Target, an anti-sigma factor antagonist from Oscillospiraceae (possibly one domain of it): MEIEATSADRNLLLEMKGELDHHGARNALRELELSIDAALPKKLVLDLAGVTFMDSSGIALILRAQQRMQLLDGSLLVRNVPQQARRVLDAAGIGRLVTIR
Starting design, a nanobody of 117 residues: QVQLQESGGGLVQPGGSLRLSCAASGSISSLDLMGWYRQAPGKQREPVAISVNEEFIAYAEPVKGRFTISRDNAQNKVYLQMNSLKPEDTAVYYCWLIEDRNGEQSWGQGTQVTVSS

The predicted pose of the binder on its target:
């Protein structure tokens, strides 16, 4: 799991690539937390276009990102969700807690 | 894999209160995600309240201010205090958990909550 971070004007974009299984999500969470702490963004975008697989570990990652952004009085947007990951997130109803486009 | 058992459901009048309890078969870590889902007849199961850790909770909008999730990690339990209940809260309520150590998702069998005059 790789993350490419782009930060400007209190906006942070994290482009994610690889698998969001237990191992991948744990590594991604560490990088996500470091990027948020460094940028202190008002808006975080998680771009999942490069995610090739997701299980419940991906759900946990997204909810922890939401938690971090709530601490900053900021917002989270999840976008470009591939079909397999979308089925996982839809089955868990995550769109009711997190903004997903 | 942790096994979950709910209790505390029942019939209550609008404006009343119920407290749901969920017992876990194994030790709960403070890093585990734990929460409550509900499913009304003919609808998809939806999240109600999720404790991301002991201090941070995601609530669904319809329940904010009325429902409170809490955890007792020493007794391996999670609770949902439901106040100001409305007919729209009628559903089967499911306990839910993702173990931090292995990413495994677990569901309870569900407990019926009915809010009716």
């Amino acid at each position: 799991m790789e993350i490419e971070a782009t930060s400007a004007d209190r906006n942070l974009l994290l482009e994610m690539k690889g698998e969001l299984d237990h191992h991948g999500a744990r590594n991604a969470l560490r990088e996500l937390e470091l990027s948020i702490d460094a940028a202190l963004p008002k808006k975080l975008v998680l771009d999942l276009a490069g995610v090739t697989f997701m299980d419940s570990s991906g759900i946990a990652l997204i909810l922890r990102a939401q938690q971090r952004m709530q601490l900053l009085d900021g917002s989270l947007l999840v976008r470009n969700v591939p079909q397999q990951a979308r089925r996982v997130l839809d089955a868990a109803g995550i769109g009711r807690l997190v903004t997903i486009r | 894999q942790v096994q979950l058992q709910e209790s505390g459901g029942g019939l209550v009048q609008p404006g009343g209160s119920l407290r749901l309890s969920c017992a876990a078969s194994g030790s709960i870590s403070s890093l585990d995600l734990m929460g409550w889902y509900r499913q009304a007849p003919g609808k998809q199961r939806e999240p109600v309240a999720i404790s991301v850790n002991e201090e941070f909770i995601a609530y669904a909008e319809p329940v904010k201010g009325r429902f409170t999730i809490s955890r007792d990690n020493a007794q391996n339990k999670v609770y949902l205090q439901m106040n100001s209940l409305k007919p729209e809260d009628t559903a089967v309520y499911y306990c839910w958990l993702i173990e931090d150590r292995n990413g495994e998702q677990s569901w309870g069998q569900g407990t019926q909550v009915t809010v009716s005059s």

Nobody measured binding here: the structures and the effects on affinity alike are a computer model's predictions. Residues are numbered straight along each chain.

The site on the target was mostly helical. Its centre was oily, with I59, A60 and L63 on one side and A92, I94 and L97 on another. Around these sat polar and charged residues: H22, S56, R64, Q67 and R96.

In the starting design, binder L33 in CDR1 packed on target A60 and L63, while I50 in CDR2 packed on L63 and L97. V52 and F56, also in CDR2, covered L63, R64, Q67 and L71. The framework contributed E46, which formed a salt bridge with target R96, and Y37, which packed on A92. In CDR3, I98 packed on S56 and I59, D100 paired with R26 and R64, and G103 made a backbone hydrogen bond to S56.

## Mutant 1: positions 55 and 56

Here is the call for E to D at position 55 with F to V at position 56, both in CDR2: predicted binding is up. The mutant became the working design. E55 had made no steady contact, whereas D55 hydrogen-bonded to target Q67. V56 gave up the packing of F56 on Q67 and L71 and only grazed Q70. Nearby, binder I57 now packed on L63, Q66 and Q67. These new contacts may have repaid the lost aromatic packing, but the two mutations were not separated.

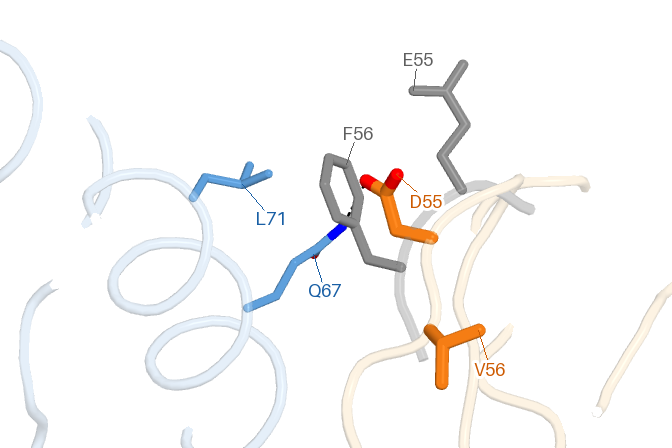
E to D at position 55 and F to V at position 56, with the old side chains in gray, the new ones in orange and target Q67 and L71 in blue. Each close-up shows one of several predicted models, with close polar atoms joined by dashes; a bond that most other predictions lack is treated as absent in the text.

## Mutant 2: positions 58 and 103

There is reason to expect that A to L at position 58 (CDR2) with G to D at position 103 (CDR3) makes binding to the target weaker. The working design stayed as it was. L58 kept A58's packing on target L97 and added Q66, and D103 kept the backbone hydrogen bond to S56 while touching S57. Elsewhere, binder D55 lost its hydrogen bond to Q67, and I57 lost L63 and Q66. The larger leucine may have crowded its CDR2 neighbours.

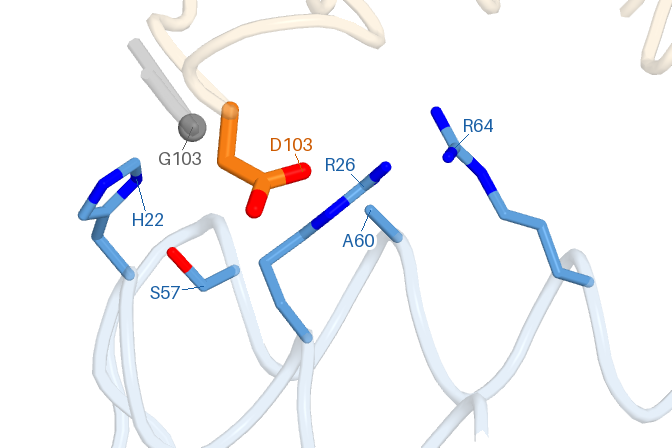
G to D at position 103, with target H22, R26, S57, A60 and R64.

## Mutant 3: positions 33 and 103

In silico, L to E at position 33 (CDR1) with G to L at position 103 (CDR3) should sharply lower affinity for the target. The mutant was dropped. L33 had packed on target A60, L63 and R64, and G103 had held S56 through its backbone. With both changed, the model could not place the binder reliably, so there are no new contacts to read. A likely contributor is the negative charge of glutamate, which suits oily A60 and L63 poorly.

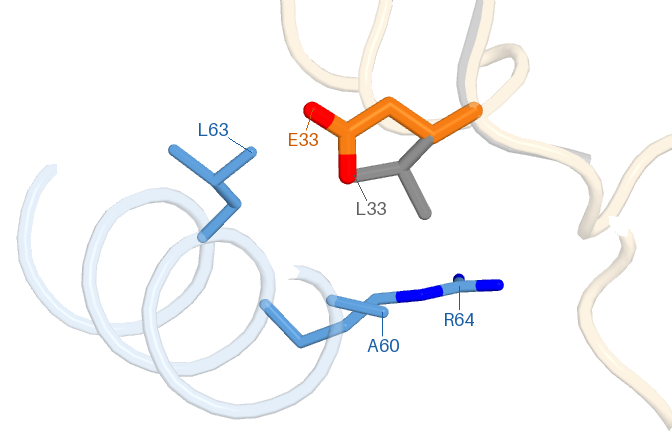
L to E at position 33, laid onto the earlier design's pose, with target A60, L63 and R64.

## Mutant 4: positions 34, 98, 100 and 103

Incorporating M to V at position 34 (CDR1) with I to M at 98, D to E at 100 and G to T at 103 (all CDR3) is predicted to boost affinity. This mutant became the working design. The binder shifted on the target. Position 34 made no steady contact before or after. M98 kept I98's packing on S56 and I59 but not on A60. E100 hydrogen-bonded to H22, replacing D100's salt bridges with R26 and R64. T103 lost the backbone bond to S56 but packed on F53, D55 and V88, probably because threonine has a side chain to offer and glycine has none. L33 moved from A60 and L63 to S56 and I59. No single mutation can claim the gain.

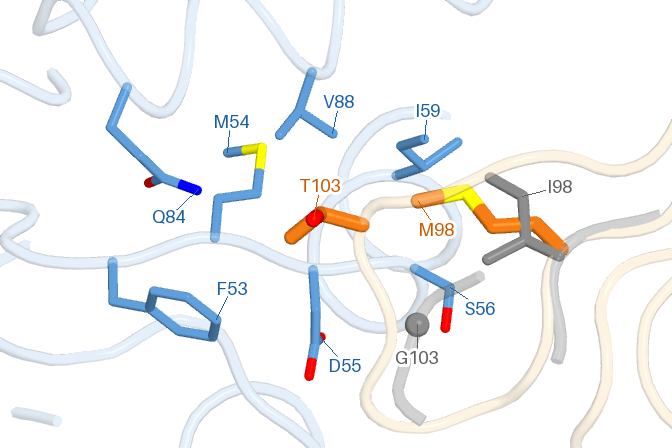
I to M at position 98 and G to T at position 103, with the old binder laid onto the new pose and target F53, M54, D55, S56, I59, Q84 and V88.

## Mutant 5: positions 99 and 100

Here is the call for E to F at position 99 with E to N at position 100, both in CDR3: predicted binding is flat. The working design was kept. F99 held the same hydrogen bond to target S56 as E99 had, since it comes from the backbone. N100 lost the bond to H22 and lightly touched S56 and S57. That loss seems to have cost little in this pairing.

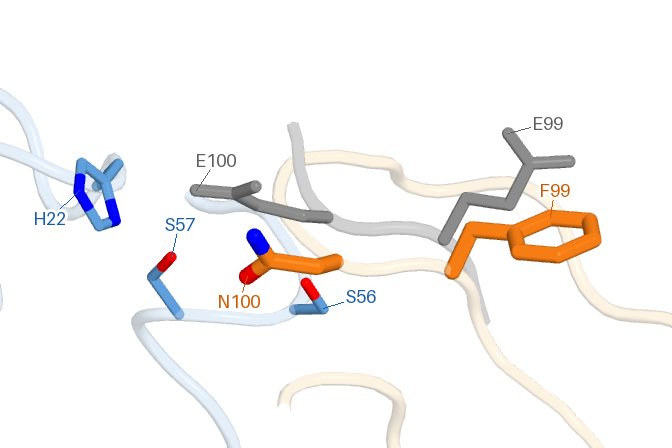
E to F at position 99 and E to N at position 100, with target H22, S56 and S57.

## Mutant 6: positions 55 and 56

There is reason to expect that D to N at position 55 with V to I at position 56, both in CDR2, makes binding to the target weaker. The mutant was not carried forward. In the working design, D55 now formed a salt bridge with target R64. N55 made a backbone hydrogen bond to Q67 instead, while I56 traded V56's backbone bond to Q67 for packing on L63 and R64. Asparagine carries no charge to pair with R64, which may explain part of the drop.

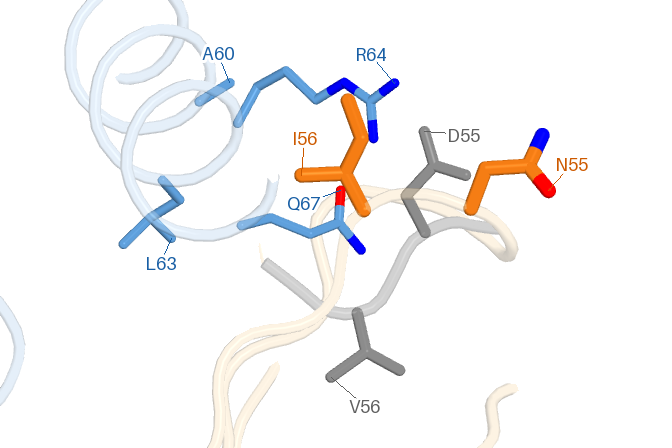
D to N at position 55 and V to I at position 56, with the old binder laid onto the new pose and target A60, L63, R64 and Q67.

## Mutant 7: positions 50, 52, 59 and 100

In silico, I to M at position 50, V to R at 52 and Y to F at 59 (all CDR2), with E to D at 100 (CDR3), should lower affinity for the target. The working design stood. M50 reached more of the target than I50, adding I94 and L97 to L63. R52 packed on A60, where V52 had only brushed R64. F59 and D100 kept the contacts of their predecessors, but binder Q44 lost its hydrogen bond to R96. One possible cost is R52's positive charge, brought in close to target R64.

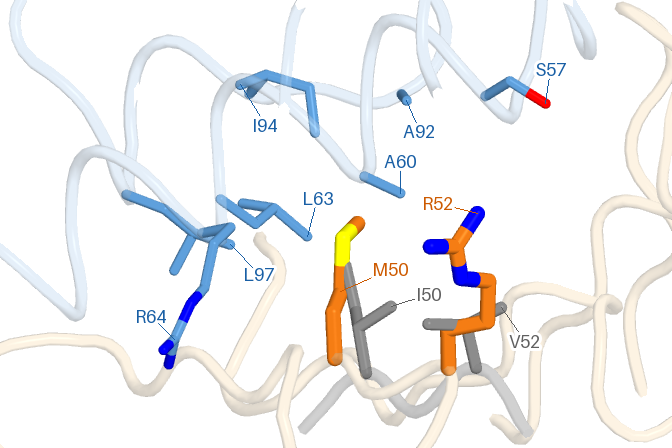
I to M at position 50 and V to R at position 52, with target S57, A60, L63, R64, A92, I94 and L97.

## Mutant 8: positions 50, 57, 58 and 99

Incorporating I to N at position 50, I to P at 57 and A to P at 58 (all CDR2), with E to Y at 99 (CDR3), is predicted to reduce affinity by a large margin. The mutant was set aside. I50, I57 and A58 had all packed on target L63, and E99 had bonded to S56 through its backbone. The model gave no trustworthy placement for the mutant. Polar asparagine is a poor match for L63, though four mutations came at once.

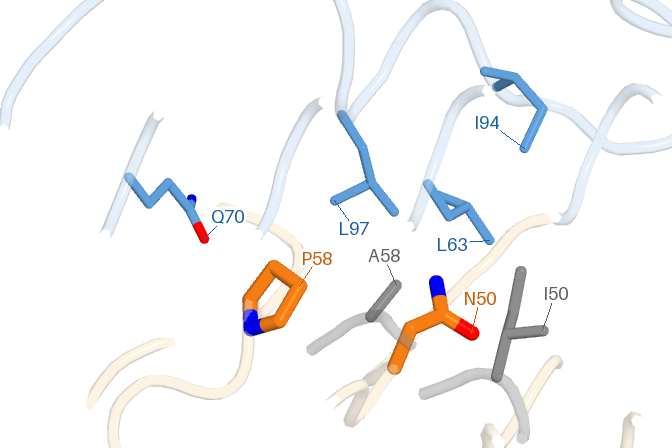
I to N at position 50 and A to P at position 58, with target L63, Q70, I94 and L97.

## Mutant 9: positions 50 and 103

Here is the call for I to Y at position 50 (CDR2) with T to P at position 103 (CDR3): predicted binding is far down. The working design was unchanged. Y50 packed on target L63 and L97, and its side chain hydrogen-bonded to the backbone of A92. P103, however, kept only a light touch on V88, where T103 had packed on F53, D55 and V88. The binder shifted, and Q105 lost its bond to the backbone of A91. Tyrosine's extra bulk may have forced some of this movement.

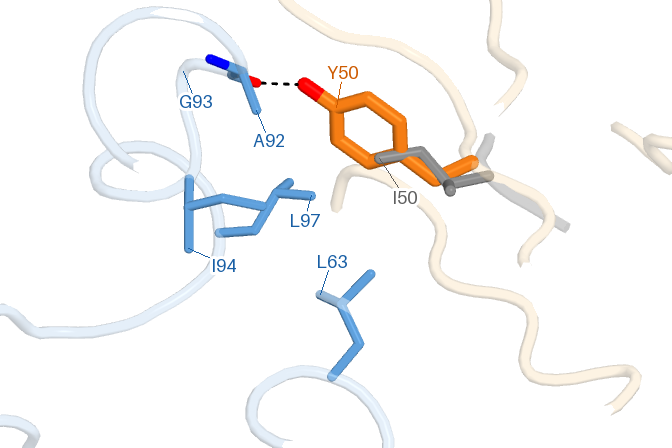
I to Y at position 50, with target L63, A92, G93, I94 and L97.

## Mutant 10: positions 50 and 55

There is reason to expect that I to W at position 50 with D to Q at position 55, both in CDR2, makes binding to the target much weaker. The mutant went no further. W50 packed on target I94 and L97 and hydrogen-bonded to the backbone of A92, but left L63. Q55 made no steady contact, so the salt bridge from D55 to R64 was gone, as expected for a neutral side chain. Binder L33 also lost S56, Y37 lost A92 and Q44 lost R96.

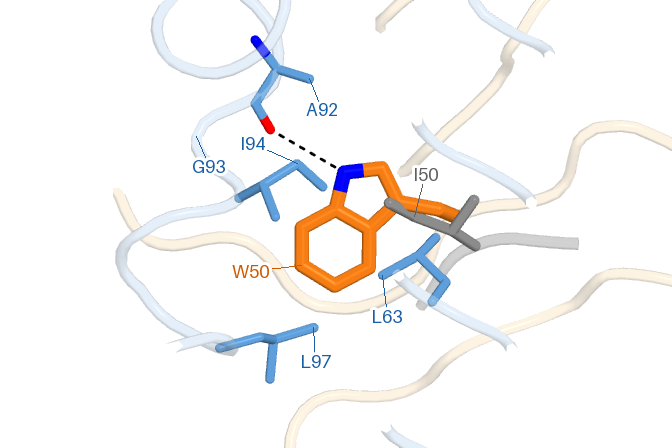
I to W at position 50, with target L63, A92, G93, I94 and L97.

## Mutant 11: positions 99 and 102

In silico, E to A at position 99 with N to S at position 102, both in CDR3, should raise affinity for the target. The mutant became the working design. Both positions kept their backbone hydrogen bonds to target S56, and the only listed change elsewhere was the loss of Q44's bond to R96. The contacts therefore do not explain the gain.

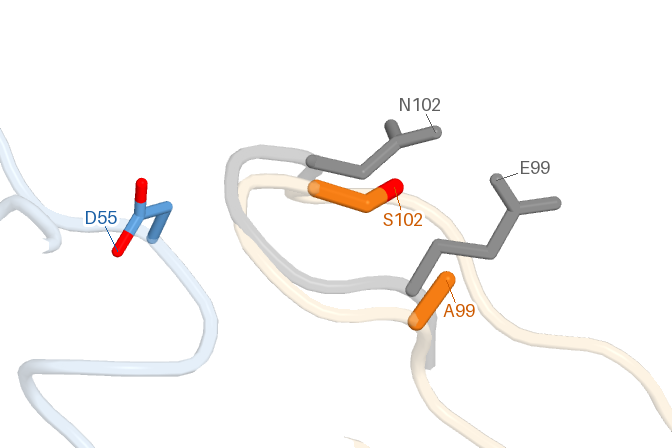
E to A at position 99 and N to S at position 102, with target D55.

## Mutant 12: positions 33 and 99

Incorporating L to H at position 33 (CDR1) with A to Y at position 99 (CDR3) is predicted to reduce affinity. The working design remained. H33 still packed on target S56 and I59 and gained a hydrogen bond to the backbone of S56. Y99 kept its own backbone bond to S56. Binder A58 lost L63, while V56 exchanged Q67 for L63. Histidine is more polar than leucine, which may suit I59 less well despite the added bond.

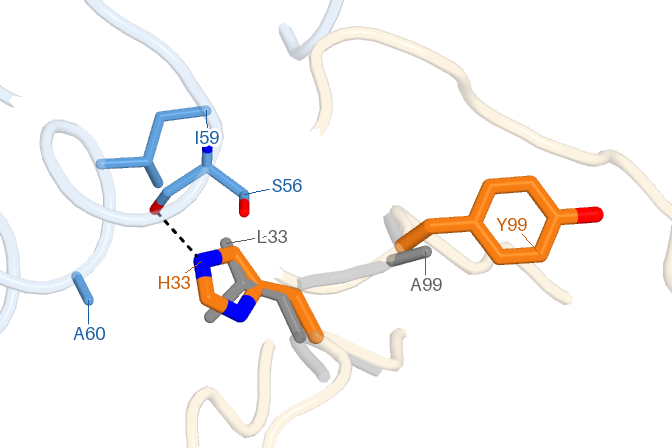
L to H at position 33 and A to Y at position 99, with target S56, I59 and A60.

## Mutant 13: positions 50 and 100

Here is the call for I to M at position 50 (CDR2) with E to R at position 100 (CDR3): predicted binding is far down. The mutant was discarded. M50 kept target L63 and L97 and added I94. R100 grazed S56, just as E100 had. Binder L33 gained A60, while Q105 lost A92. Nothing in these contacts accounts for so large a fall.

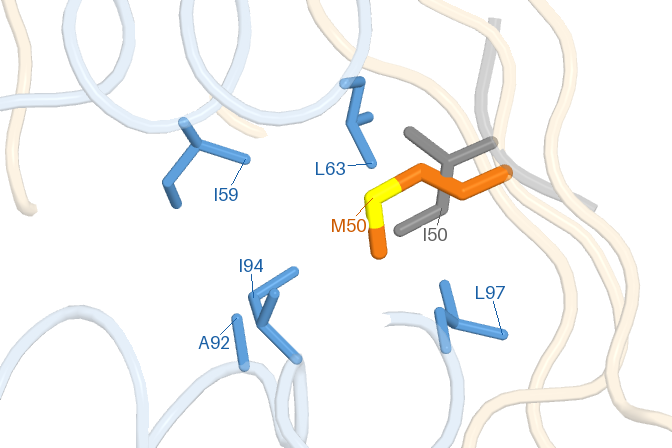
I to M at position 50, with target I59, L63, A92, I94 and L97.

## Mutant 14: positions 58, 59, 100 and 101

There is reason to expect that A to S at position 58 and Y to R at 59 (CDR2), with E to D at 100 and R to K at 101 (CDR3), makes binding to the target neither stronger nor weaker. The working design was retained. S58 kept the packing on target L63 and added a hydrogen bond to Q66. R59 grazed L97 as Y59 had, and D100 lightly touched H22, S56 and S57. K101 kept both the packing on H22 and the backbone bond to S56. Most of these swaps preserved size or charge, which fits a flat result.

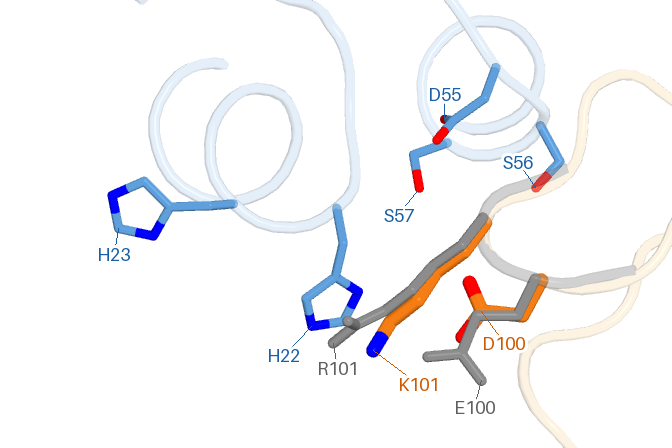
E to D at position 100 and R to K at position 101, with target H22, H23, D55, S56 and S57.

## Mutant 15: positions 33, 98, 102 and 105

In silico, L to I at position 33 (CDR1) with M to K at 98, S to H at 102 and Q to F at 105 (all CDR3) should greatly lower affinity for the target. The mutant was rejected. The binder shifted. I33 packed on target A60 instead of S56 and I59, and K98 left those same two residues for A60, bringing its positive charge close to R64. H102 lost the backbone bond to S56, and F105 lost Q105's bond to the backbone of A91. Repulsion between K98 and R64 is one plausible cause among several.

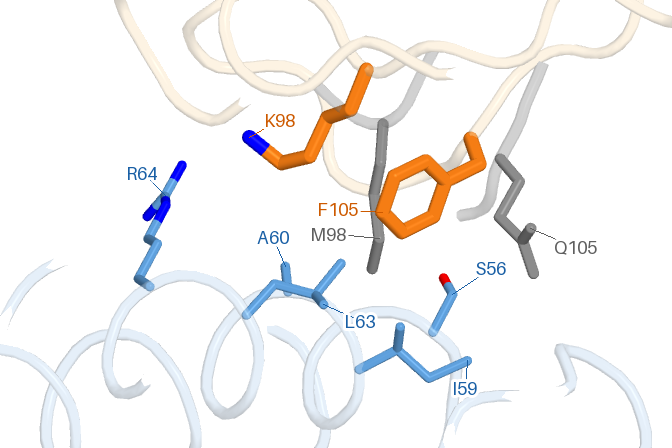
M to K at position 98 and Q to F at position 105, with the old binder laid onto the new pose and target S56, I59, A60, L63 and R64.

## Mutant 16: positions 33 and 57

Incorporating L to D at position 33 (CDR1) with I to V at position 57 (CDR2) is predicted to reduce affinity severely. The working design was unaltered. L33 had packed on target S56 and I59, but D33 only skimmed S56, I59 and A60. V57 touched Q67 as lightly as I57 had. A charged aspartate facing I59 and A60 is the likelier problem.

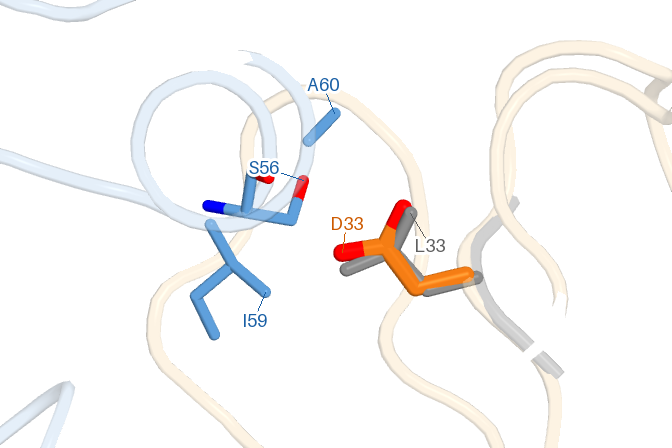
L to D at position 33, with target S56, I59 and A60.

## Mutant 17: positions 33 and 101

Here is the call for L to K at position 33 (CDR1) with R to K at position 101 (CDR3): predicted binding is down. The mutant was not adopted. K33 kept target S56 but lost I59, and K101 kept H22 but lost its backbone bond to S56. Binder E100 gained a hydrogen bond to H22, which did not make up the difference. Lysine's charge probably suits I59 less well than leucine did.

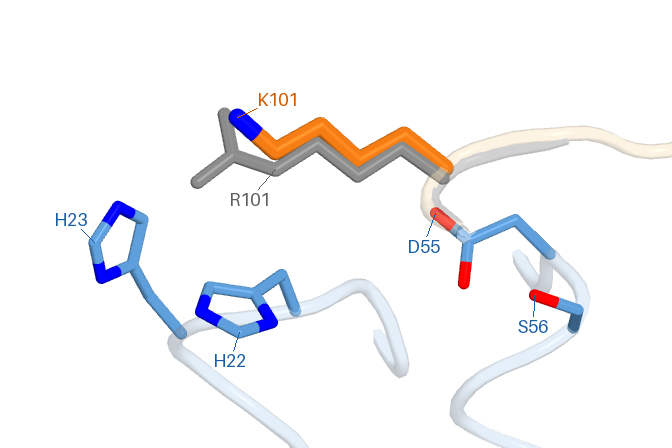
R to K at position 101, with target H22, H23, D55 and S56.

## Mutant 18: positions 31 and 56

There is reason to expect that L to F at position 31 (CDR1) with V to T at position 56 (CDR2) makes binding to the target neither stronger nor weaker. The working design was left alone. F31 lost only L31's light touch on target H22. T56 kept the packing on R64 and Q67 and added a hydrogen bond to Q67. Threonine is close to valine in size, which may be why the swap was tolerated.

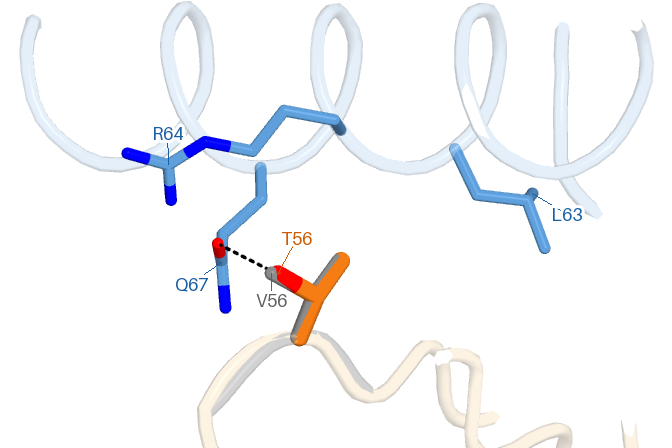
V to T at position 56, with target L63, R64 and Q67.

## The best design

The best design overall was mutant 11, predicted to bind far better than the starting design. It carries V34, D55, V56, M98, A99, E100, S102 and T103.

Final design: QVQLQESGGGLVQPGGSLRLSCAASGSISSLDLVGWYRQAPGKQREPVAISVNEDVIAYAEPVKGRFTISRDNAQNKVYLQMNSLKPEDTAVYYCWLMAERSTEQSWGQGTQVTVSS

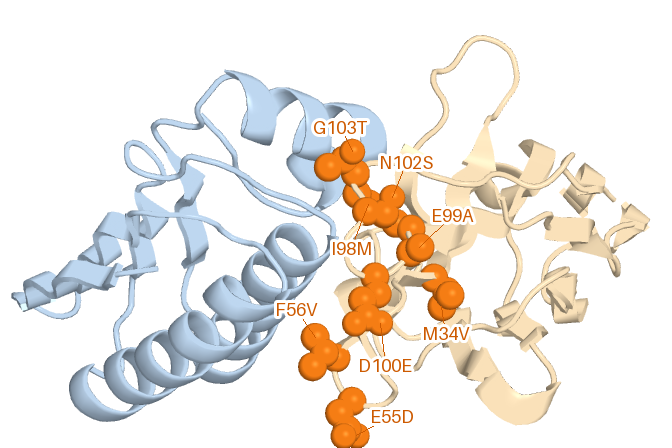
The whole final complex, with the target in pale blue, the binder in pale orange and the side chains that differ from the start as orange spheres.

## What this target wants from a binder

The predictions favor an uncharged, oily side chain at binder position 33, facing target S56 and I59. Leucine outlasted E, H, I, D and K there, although every replacement came with other mutations. Position 50 looks similar: isoleucine on L63 and L97 was never bettered by M, N, Y or W, even when the newcomer made more contacts. Contact counts alone are a poor guide.

At position 55, a short acidic side chain is favored. Aspartate could reach Q67 or R64, while N and Q accompanied losses. Position 56 seems to want something small, with valine and threonine about equal in the pairings tried. At position 98, methionine suits S56 and I59, and lysine near R64 is best avoided.

Positions 99, 101 and 102 met S56 through their backbones, so the aim there is to keep the loop's shape. Alanine and serine served well at 99 and 102. Threonine at 103 packed on D55 and V88, and glutamine at 105 held the backbone of A91; proline at 103 and phenylalanine at 105 both appeared in mutants that fell far. The framework's E46, opposite R96, was never varied, so its worth remains untested even in the model.